# Nanobody mutations against an HPr family phosphocarrier protein

Target, an HPr family phosphocarrier protein from a Planctomycetaceae bacterium: MGDDSSFNGDSVRRSVRLECANGLHLTPITALVKKASEFGADIRIRFDGKMANAKSAMDLMLLGATFGAELDVEVTGDDALPAMEAIASVLAEKRD

Starting nanobody, numbered sequentially along its chain, as is the target: EVQLVESGGGLVQAGGSLRLSCVASGIDIAGREMAWYRQPPGNERDWVATIWIALPLYADSVKGRFTVSRDNAKNTLYLQMNSLEPEDTATYYCWDTRRSIWGQGTLVTVSS

A model of the two together, with the target as the first chain:
């Protein structure tokens, strides 16, 4: 199918490339936290052996993701599918 | 032991205001990522606001009406709620985002 998502129980996983030219800095982080917080789902983002709670600005900042990073997004919960689409959209948005 | 104790809830008419407090003990809230959530009757908890350092973030449904703030000297997180609507009726919870610690909640009822 076209969305790269896999469903394993109530969990959805997807690899998303970070398209922010300056990496995961404050601007995309605040957009992520706001969007992630709108969902009840548990949203985890993994990069370089680290894991971040997408609802925590500090966790996202500590992830250290740079432009072009391949982020492993895992979403668990009843609203996991719409949450995954929303998060992937924010991460894939180009920012200069 | 870490505790978060919410207070300030009550019954208020639509258009009114309330100020909620969350007193923390066992942790220092200064610099912590803190949030308010609410749970309407019969529904899931919804995010209301987050404050990190000095940067507040709000759910669209409350932006412009609610203000999150903190008083580090009193170790207290606040939620000022203005222009309240019946849809704001819920139990409001204080939340330490990184430690996943909830308070007991305080009930806000907004009558039309």
């Amino acid at each position: 199918m076209g969305d790269d998502s896999s469903f394993n129980g109530d969990s959805v996983r997807r690899s998303v490339r970070l398209e922010c030219a300056n990496g995961l800095h404050l601007t995309p982080i605040t957009a992520l936290v706001k969007k992630a917080s709108e969902f009840g789902a548990d949203i985890r983002i993994r990069f370089d052996g680290k894991m971040a709670n997408a609802k925590s600005a500090m966790d996202l900042m500590l992830l250290g993701a740079t432009f072009g990073a391949e982020l492993d997004v895992e979403v668990t919960g009843d609203d996991a599918l719409p949450a995954m689409e929303a998060i992937a959209s924010v991460l894939a948005e180009k920012r200069d | 032991e870490v505790q978060l104790v919410e207070s300030g809830g009550g019954l208020v008419q639509a258009g009114g205001s309330l100020r909620l407090s969350c007193v923390a003990s066992g942790i220092d809230i200064a610099g912590r990522e803190m949030a308010w959530y609410r749970q309407p009757p019969g529904n899931e908890r919804d995010w209301v606001a987050t404050i990190w350092i000095a940067l507040p973030l709000y759910a669209d449904s409350v932006k412009g009406r609610f203000t999150v703030s903190r008083d580090n000297a009193k170790n207290t997180l606040y939620l000022q709620m203005n222009s309240l609507e019946p849809e704001d009726t819920a139990t409001y919870y204080c939340w330490d985002t990184r430690r996943s610690i909830w308070g007991q909640g305080t009930l806000v009822t907004v009558s039309s």

All structures and outcomes here were computed, and none has been tested at the bench.

## The three CDR loops

The first candidate, E33R+R98S, reversed a charge in the binder's CDR1 and removed one from CDR3. The starting design had no reliable placement on the target, so neither old residue had an identifiable partner. Predicted affinity decreased, and the start remained the incumbent, the best design so far. The candidate's placement was also uncertain, leaving no contacts to explain the result.

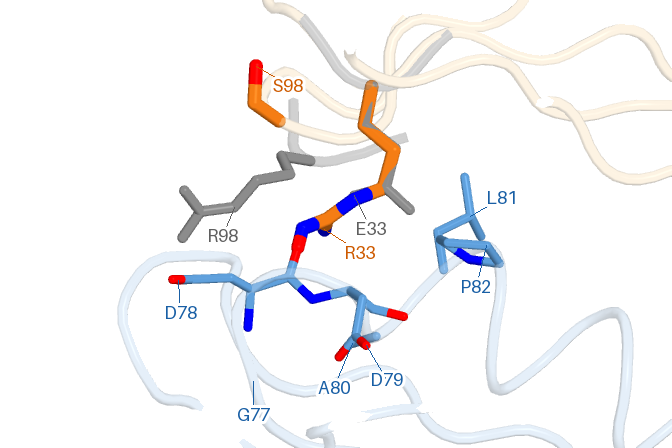
E33R+R98S near target D78, D79 and L81, with the old binder overlaid on the new pose, old side chains in gray, new ones in orange and target residues in blue. The close-ups each come from a single predicted structure, whose polar contacts are dashed; some don't hold up in repeat predictions, and the text doesn't count them.

L57P+Y58K replaced adjacent CDR2 residues, again without known partners. The calculation disfavored the pair, and no convincing complex emerged. Proline restricts the backbone and lysine trades an aromatic ring for a charge, but neither could be singled out.

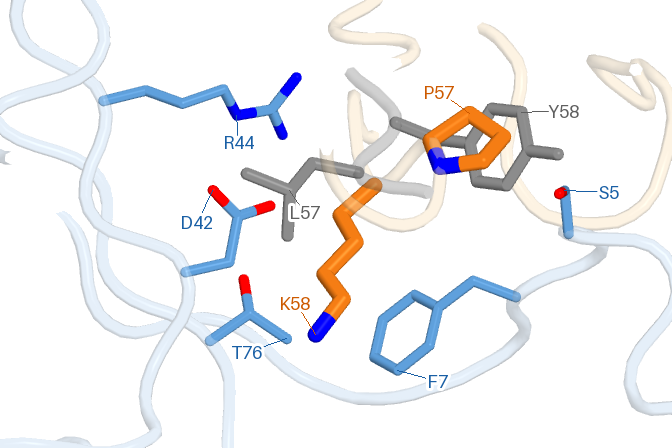
L57P+Y58K near target F7, D42 and R44, with the old binder overlaid on the new pose.

In CDR3, T97Q lengthened a small polar residue whose contacts were likewise unknown. Computed binding went down. The nanobody still lacked a dependable position, so the structure offered no reason.

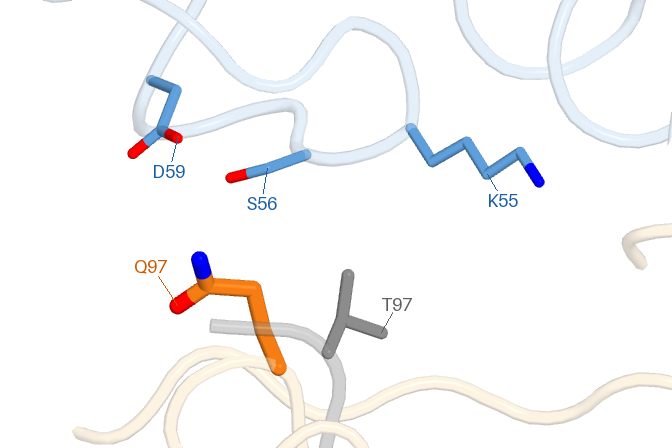
T97Q with target K55, S56 and D59.

E33T+L57S put small hydroxyl side chains in place of the CDR1 glutamate and CDR2 leucine, neither of which had an established contact. This candidate was expected to be a weaker binder than the start. Its docking remained too uncertain to interpret.

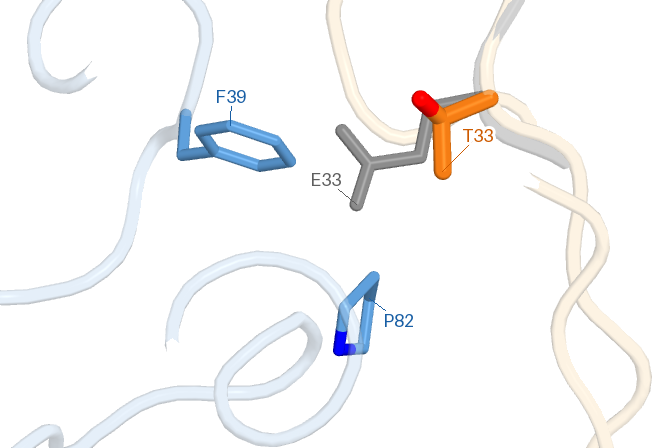
E33T near target F39 and P82, with the old binder overlaid on the new pose.

E33D kept the charge of that same unassigned glutamate but shortened it by one methylene. Predicted affinity increased, and the candidate became the incumbent.

The nanobody now had a defined pose. Its D33 hydrogen-bonded to target S56 and to the backbone of A57 and M58, while lying against S56 and A57. Here a target loop runs into a helix, and the first turn of a helix typically exposes backbone NH groups that suit a carboxylate. Aspartate probably supplied both the charge and the reach to cap that turn, a combination missing from glutamate, arginine and threonine.

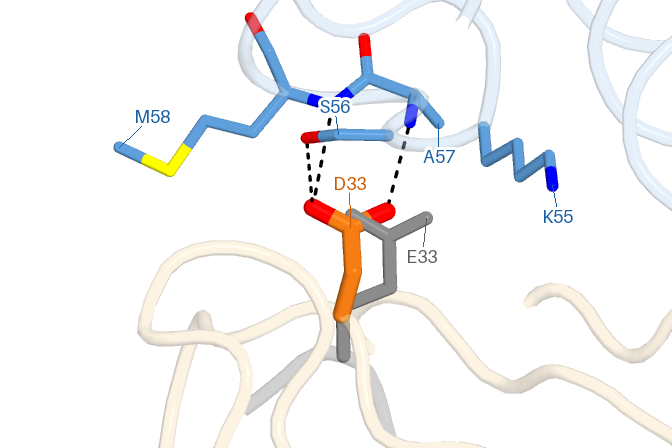
E33D with target K55, S56, A57 and M58.

## The target helices and the K55–S56 loop

T97Q was tried again on the new incumbent, where the binder's threonine rested against target K55 and S56. Predicted binding was much weaker, and the defined pose was lost. A compact side chain may fit beside this loop where the longer glutamine cannot settle, perhaps disturbing the nearby D33 hydrogen bonds.

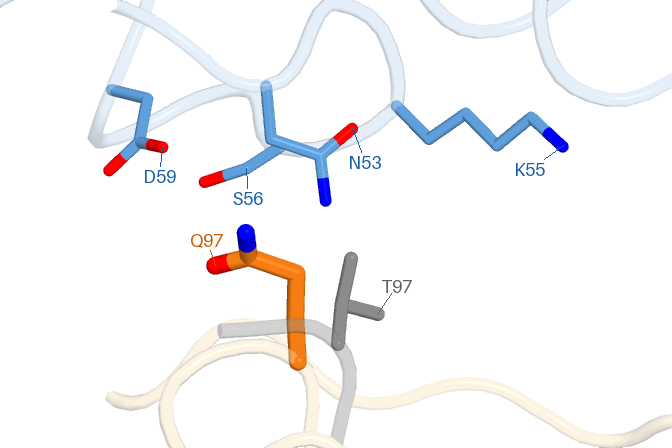
T97Q overlaid on the incumbent's pose, with target N53, K55, S56 and D59.

W52N+Y58L removed two aromatic rings from CDR2. The binder's W52 had covered target A57, M58 and M61, whereas its Y58 only grazed target K34. The calculation strongly disfavored this candidate, which could no longer be placed reliably. A small polar asparagine would be a poor cover for that hydrophobic patch, although Y58L may also have contributed.

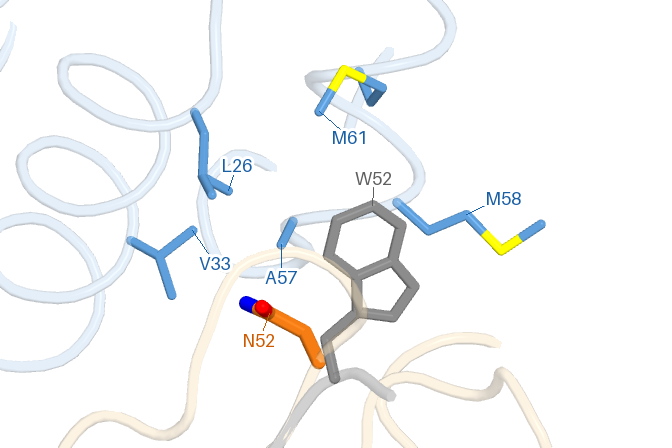
W52N overlaid on the incumbent's pose, with target L26, V33, A57, M58 and M61.

T50L+W52F enlarged a CDR2 threonine that brushed target S37 and shrank the tryptophan lying on target A57, M58 and M61. Computed binding fell sharply, and the model lost confidence in the complex. Crowding by the leucine or reduced coverage by the smaller ring could have been responsible; this candidate alone could not distinguish them.

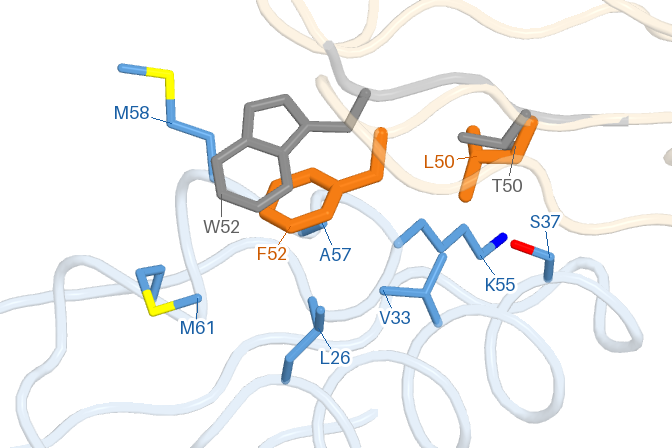
T50L+W52F overlaid on the incumbent's pose, with target V33, S37, A57, M58 and M61.

W52F then came by itself, changing only the ring over that hydrophobic patch. Predicted affinity was essentially unchanged, and the incumbent stayed. Phenylalanine kept the contacts with target A57, M58 and M61, so tryptophan's extra bulk and ring NH appeared dispensable. This also implicated T50L, alone or through the combination, in the previous result.

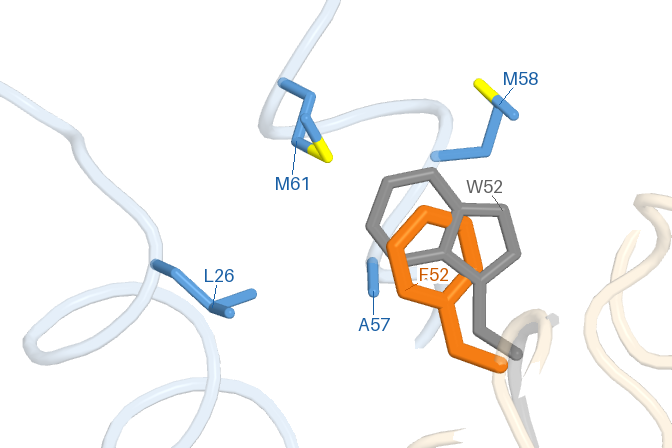
W52F with target L26, A57, M58 and M61.

D33E+L57F lengthened the binder's aspartate, which bonded to target S56 and the adjoining backbone, and put a ring in place of the leucine touching target T30 and V33. The candidate was expected to be a far weaker binder, and it had no trustworthy pose. Restoring glutamate recreated the starting design apart from F57, so misplacing the carboxylate was a sufficient explanation. The effect of L57F itself remained unknown.

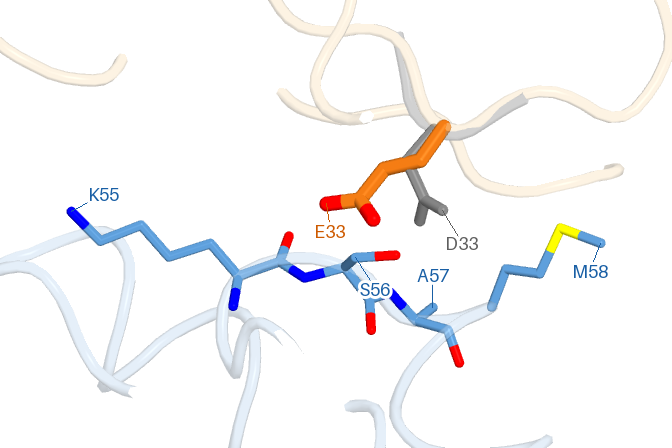
D33E overlaid on the incumbent's pose, with target K55, S56, A57 and M58.

W52F+L57I combined the smaller ring, at the position covering target A57, M58 and M61, with an isomer of the leucine beside target T30 and V33. The calculation favored this pair, and both mutations were carried forward with D33.

The binder's F52 maintained its packing, while I57 kept T30 and V33 and also reached target K34. Isoleucine branches closer to the backbone than leucine, which may fit this helix face better, including the hydrocarbon stem of the lysine. Since W52F alone had been neutral, L57I was the likelier source of the gain, though it was never tried separately.

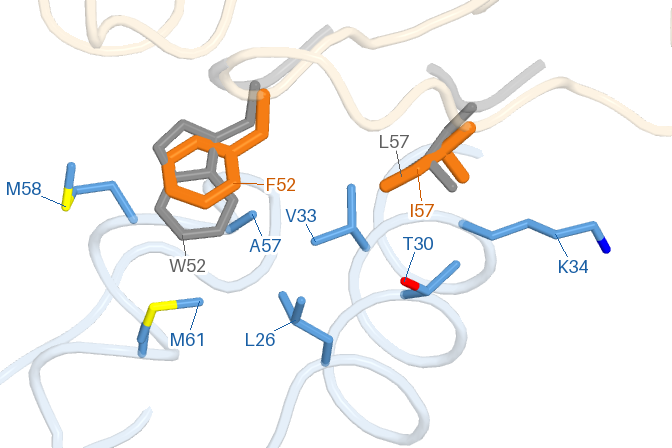
W52F+L57I with target L26, T30, V33, K34, A57, M58 and M61.

## The CDR2 face and its CDR3 neighbors

T50W+R98L introduced a large ring where the binder's threonine lightly touched target V33 and S37, and removed a CDR3 arginine that formed a salt bridge with target D59. Predicted affinity decreased steeply, and the pose became unreliable. Tryptophan may have been too bulky, as was suspected for leucine at position 50, but losing the charge pair was also a plausible cause.

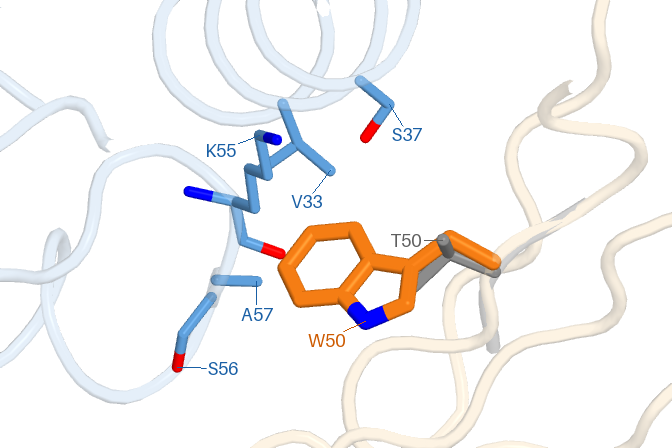
T50W overlaid on the incumbent's pose, with target V33, S37, K55, S56 and A57.

F52M exchanged the ring on target A57, M58 and M61 for a flexible hydrophobic chain. Computed binding went down. Methionine still touched A57 and M61 but no longer reached M58, suggesting that a broad, flat ring spanned the patch better.

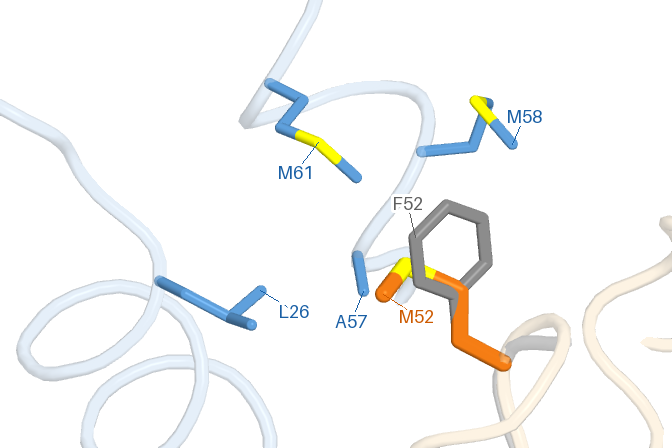
F52M with target L26, A57, M58 and M61.

With F52L, a branched aliphatic side chain replaced the same phenylalanine. Predicted binding was far weaker than the incumbent's. Leucine, like methionine, retained target A57 and M61 and lost M58, so the contacts did not explain its larger penalty. Both results suggested that hydrophobicity alone was not enough here.

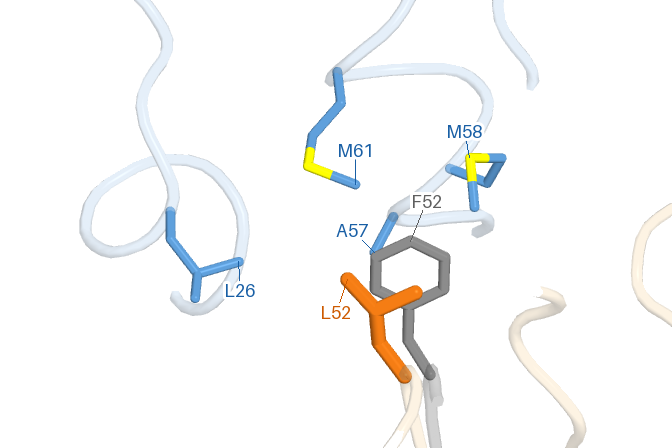
F52L with target L26, A57, M58 and M61.

F52S reduced that ring to a small polar group facing target A57, M58 and M61. This mutation was heavily disfavored by the calculation, and no stable placement remained. Serine presumably left the patch uncovered, consistent with the earlier candidate carrying asparagine at this position.

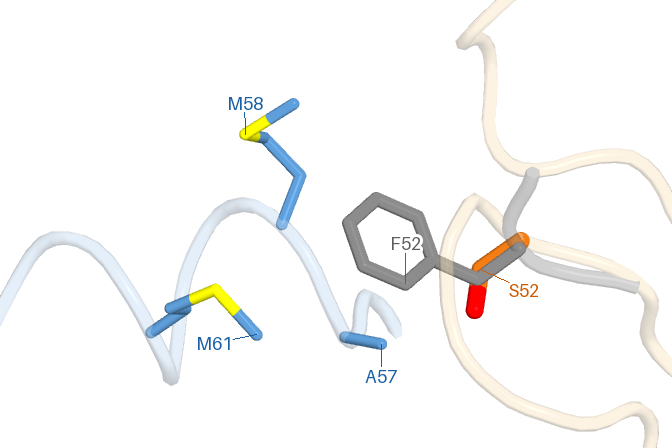
F52S overlaid on the incumbent's pose, with target A57, M58 and M61.

T50S+T97Q changed two binder threonines, the first skimming target V33 and S37 and the second lying against target K55. Computed binding dropped substantially.

The binder's S50 made no consistent contact, and Q97 gave up K55 for a marginal touch on target N53. Next door, the salt bridge from binder R98 to target D59 disappeared, suggesting that CDR3 had shifted. T97Q had already been disfavored alone in other backgrounds, making it the stronger suspect, but the cost of T50S was not isolated.

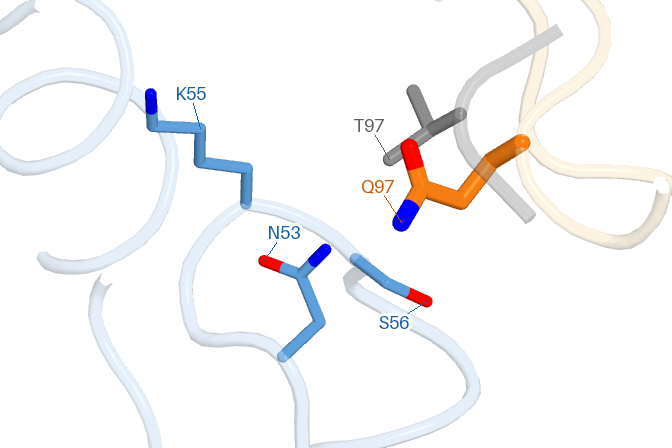
T97Q with target N53, K55 and S56.

## The rim of the interface

R32Y changed the CDR1 residue just before D33, an arginine with no persistent target contact. Predicted affinity increased, and this candidate replaced the incumbent.

The binder's Y32 now lay against target M58, which F52 also touched. Aromatic rings often pack well with methionine's sulfur and methyl group. The likely benefit was extra hydrophobic contact next to the D33 hydrogen bonds, from a position that had contributed little before.

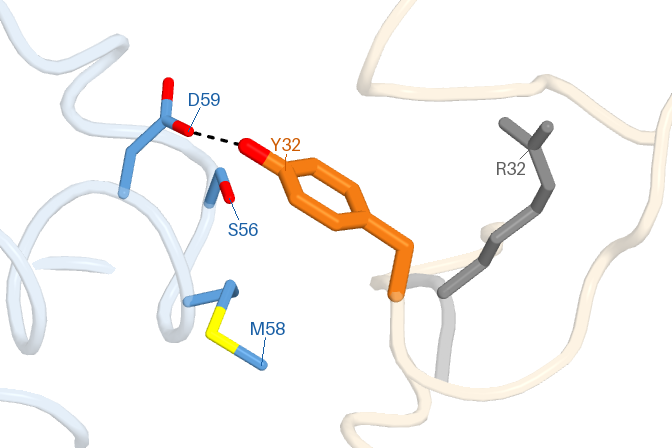
R32Y with target S56, M58 and D59.

I53W+R99S altered a CDR2 isoleucine and a CDR3 arginine, neither in regular contact with the target. Computed binding stayed about level, and neither mutation was kept. The binder's W53 reached target M58, while S99 remained unengaged. With Y32 and F52 already there, another ring may have had little to add, or the two mutations may have offset each other.

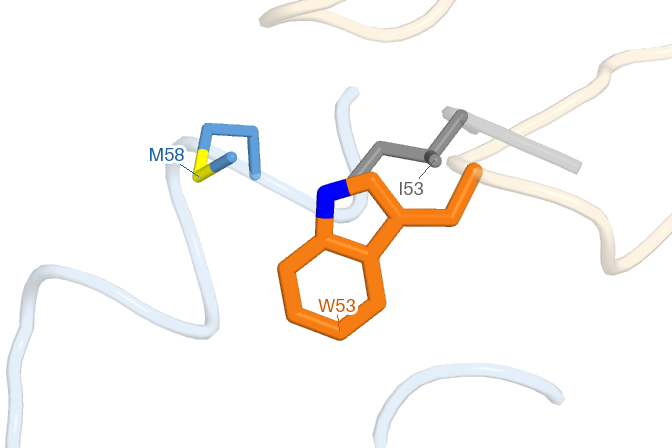
I53W with target M58.

## The whole interface

The best design carried R32Y+E33D+W52F+L57I. It was expected to be a much stronger binder than the start, and its interface was modelled with confidence.

Final sequence: EVQLVESGGGLVQAGGSLRLSCVASGIDIAGYDMAWYRQPPGNERDWVATIFIALPIYADSVKGRFTVSRDNAKNTLYLQMNSLEPEDTATYYCWDTRRSIWGQGTLVTVSS

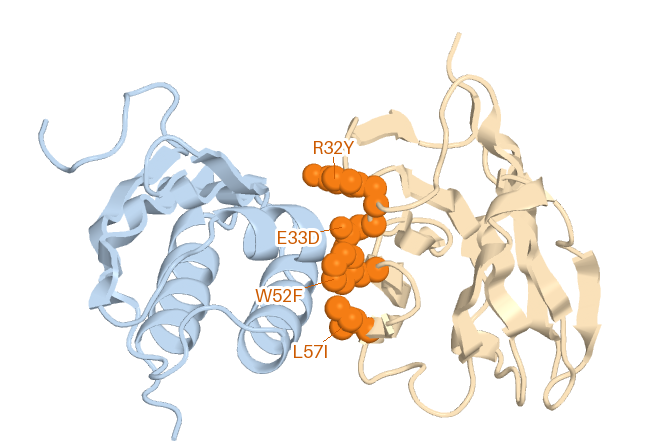
The final complex, with the target in pale blue, the binder in pale orange and side chains that differ from the start as orange spheres.

Unchanged binder residues supported the mutations in this model. L55 joined F52 on target L26, T97 rested on target S56, and framework W47 lay against target K34 and S37. Framework D60 formed a salt bridge with target K34 but also sat near the like-charged E38. L55, W47 and D60 were never varied, so their importance remained untested.

For this target, the predictions favored a short carboxylate at binder position 33, bonding to target S56 and the backbone of A57 and M58. They favored an aromatic ring at 52, either phenylalanine or tryptophan, over the hydrophobic patch of A57, M58 and M61. Tyrosine at 32 extended the coverage of target M58, and isoleucine at 57, paired with F52, suited the target helix bearing T30, V33 and K34.

The predictions argued against glutamate at binder position 33, nonaromatic residues at 52 and glutamine at 97. They also leaned toward keeping the compact threonine at 50, although its replacements were only tried alongside other mutations. Further bulk on target M58 brought no clear predicted gain: the calculation favored a well-placed aspartate with closely fitting hydrophobic side chains around it.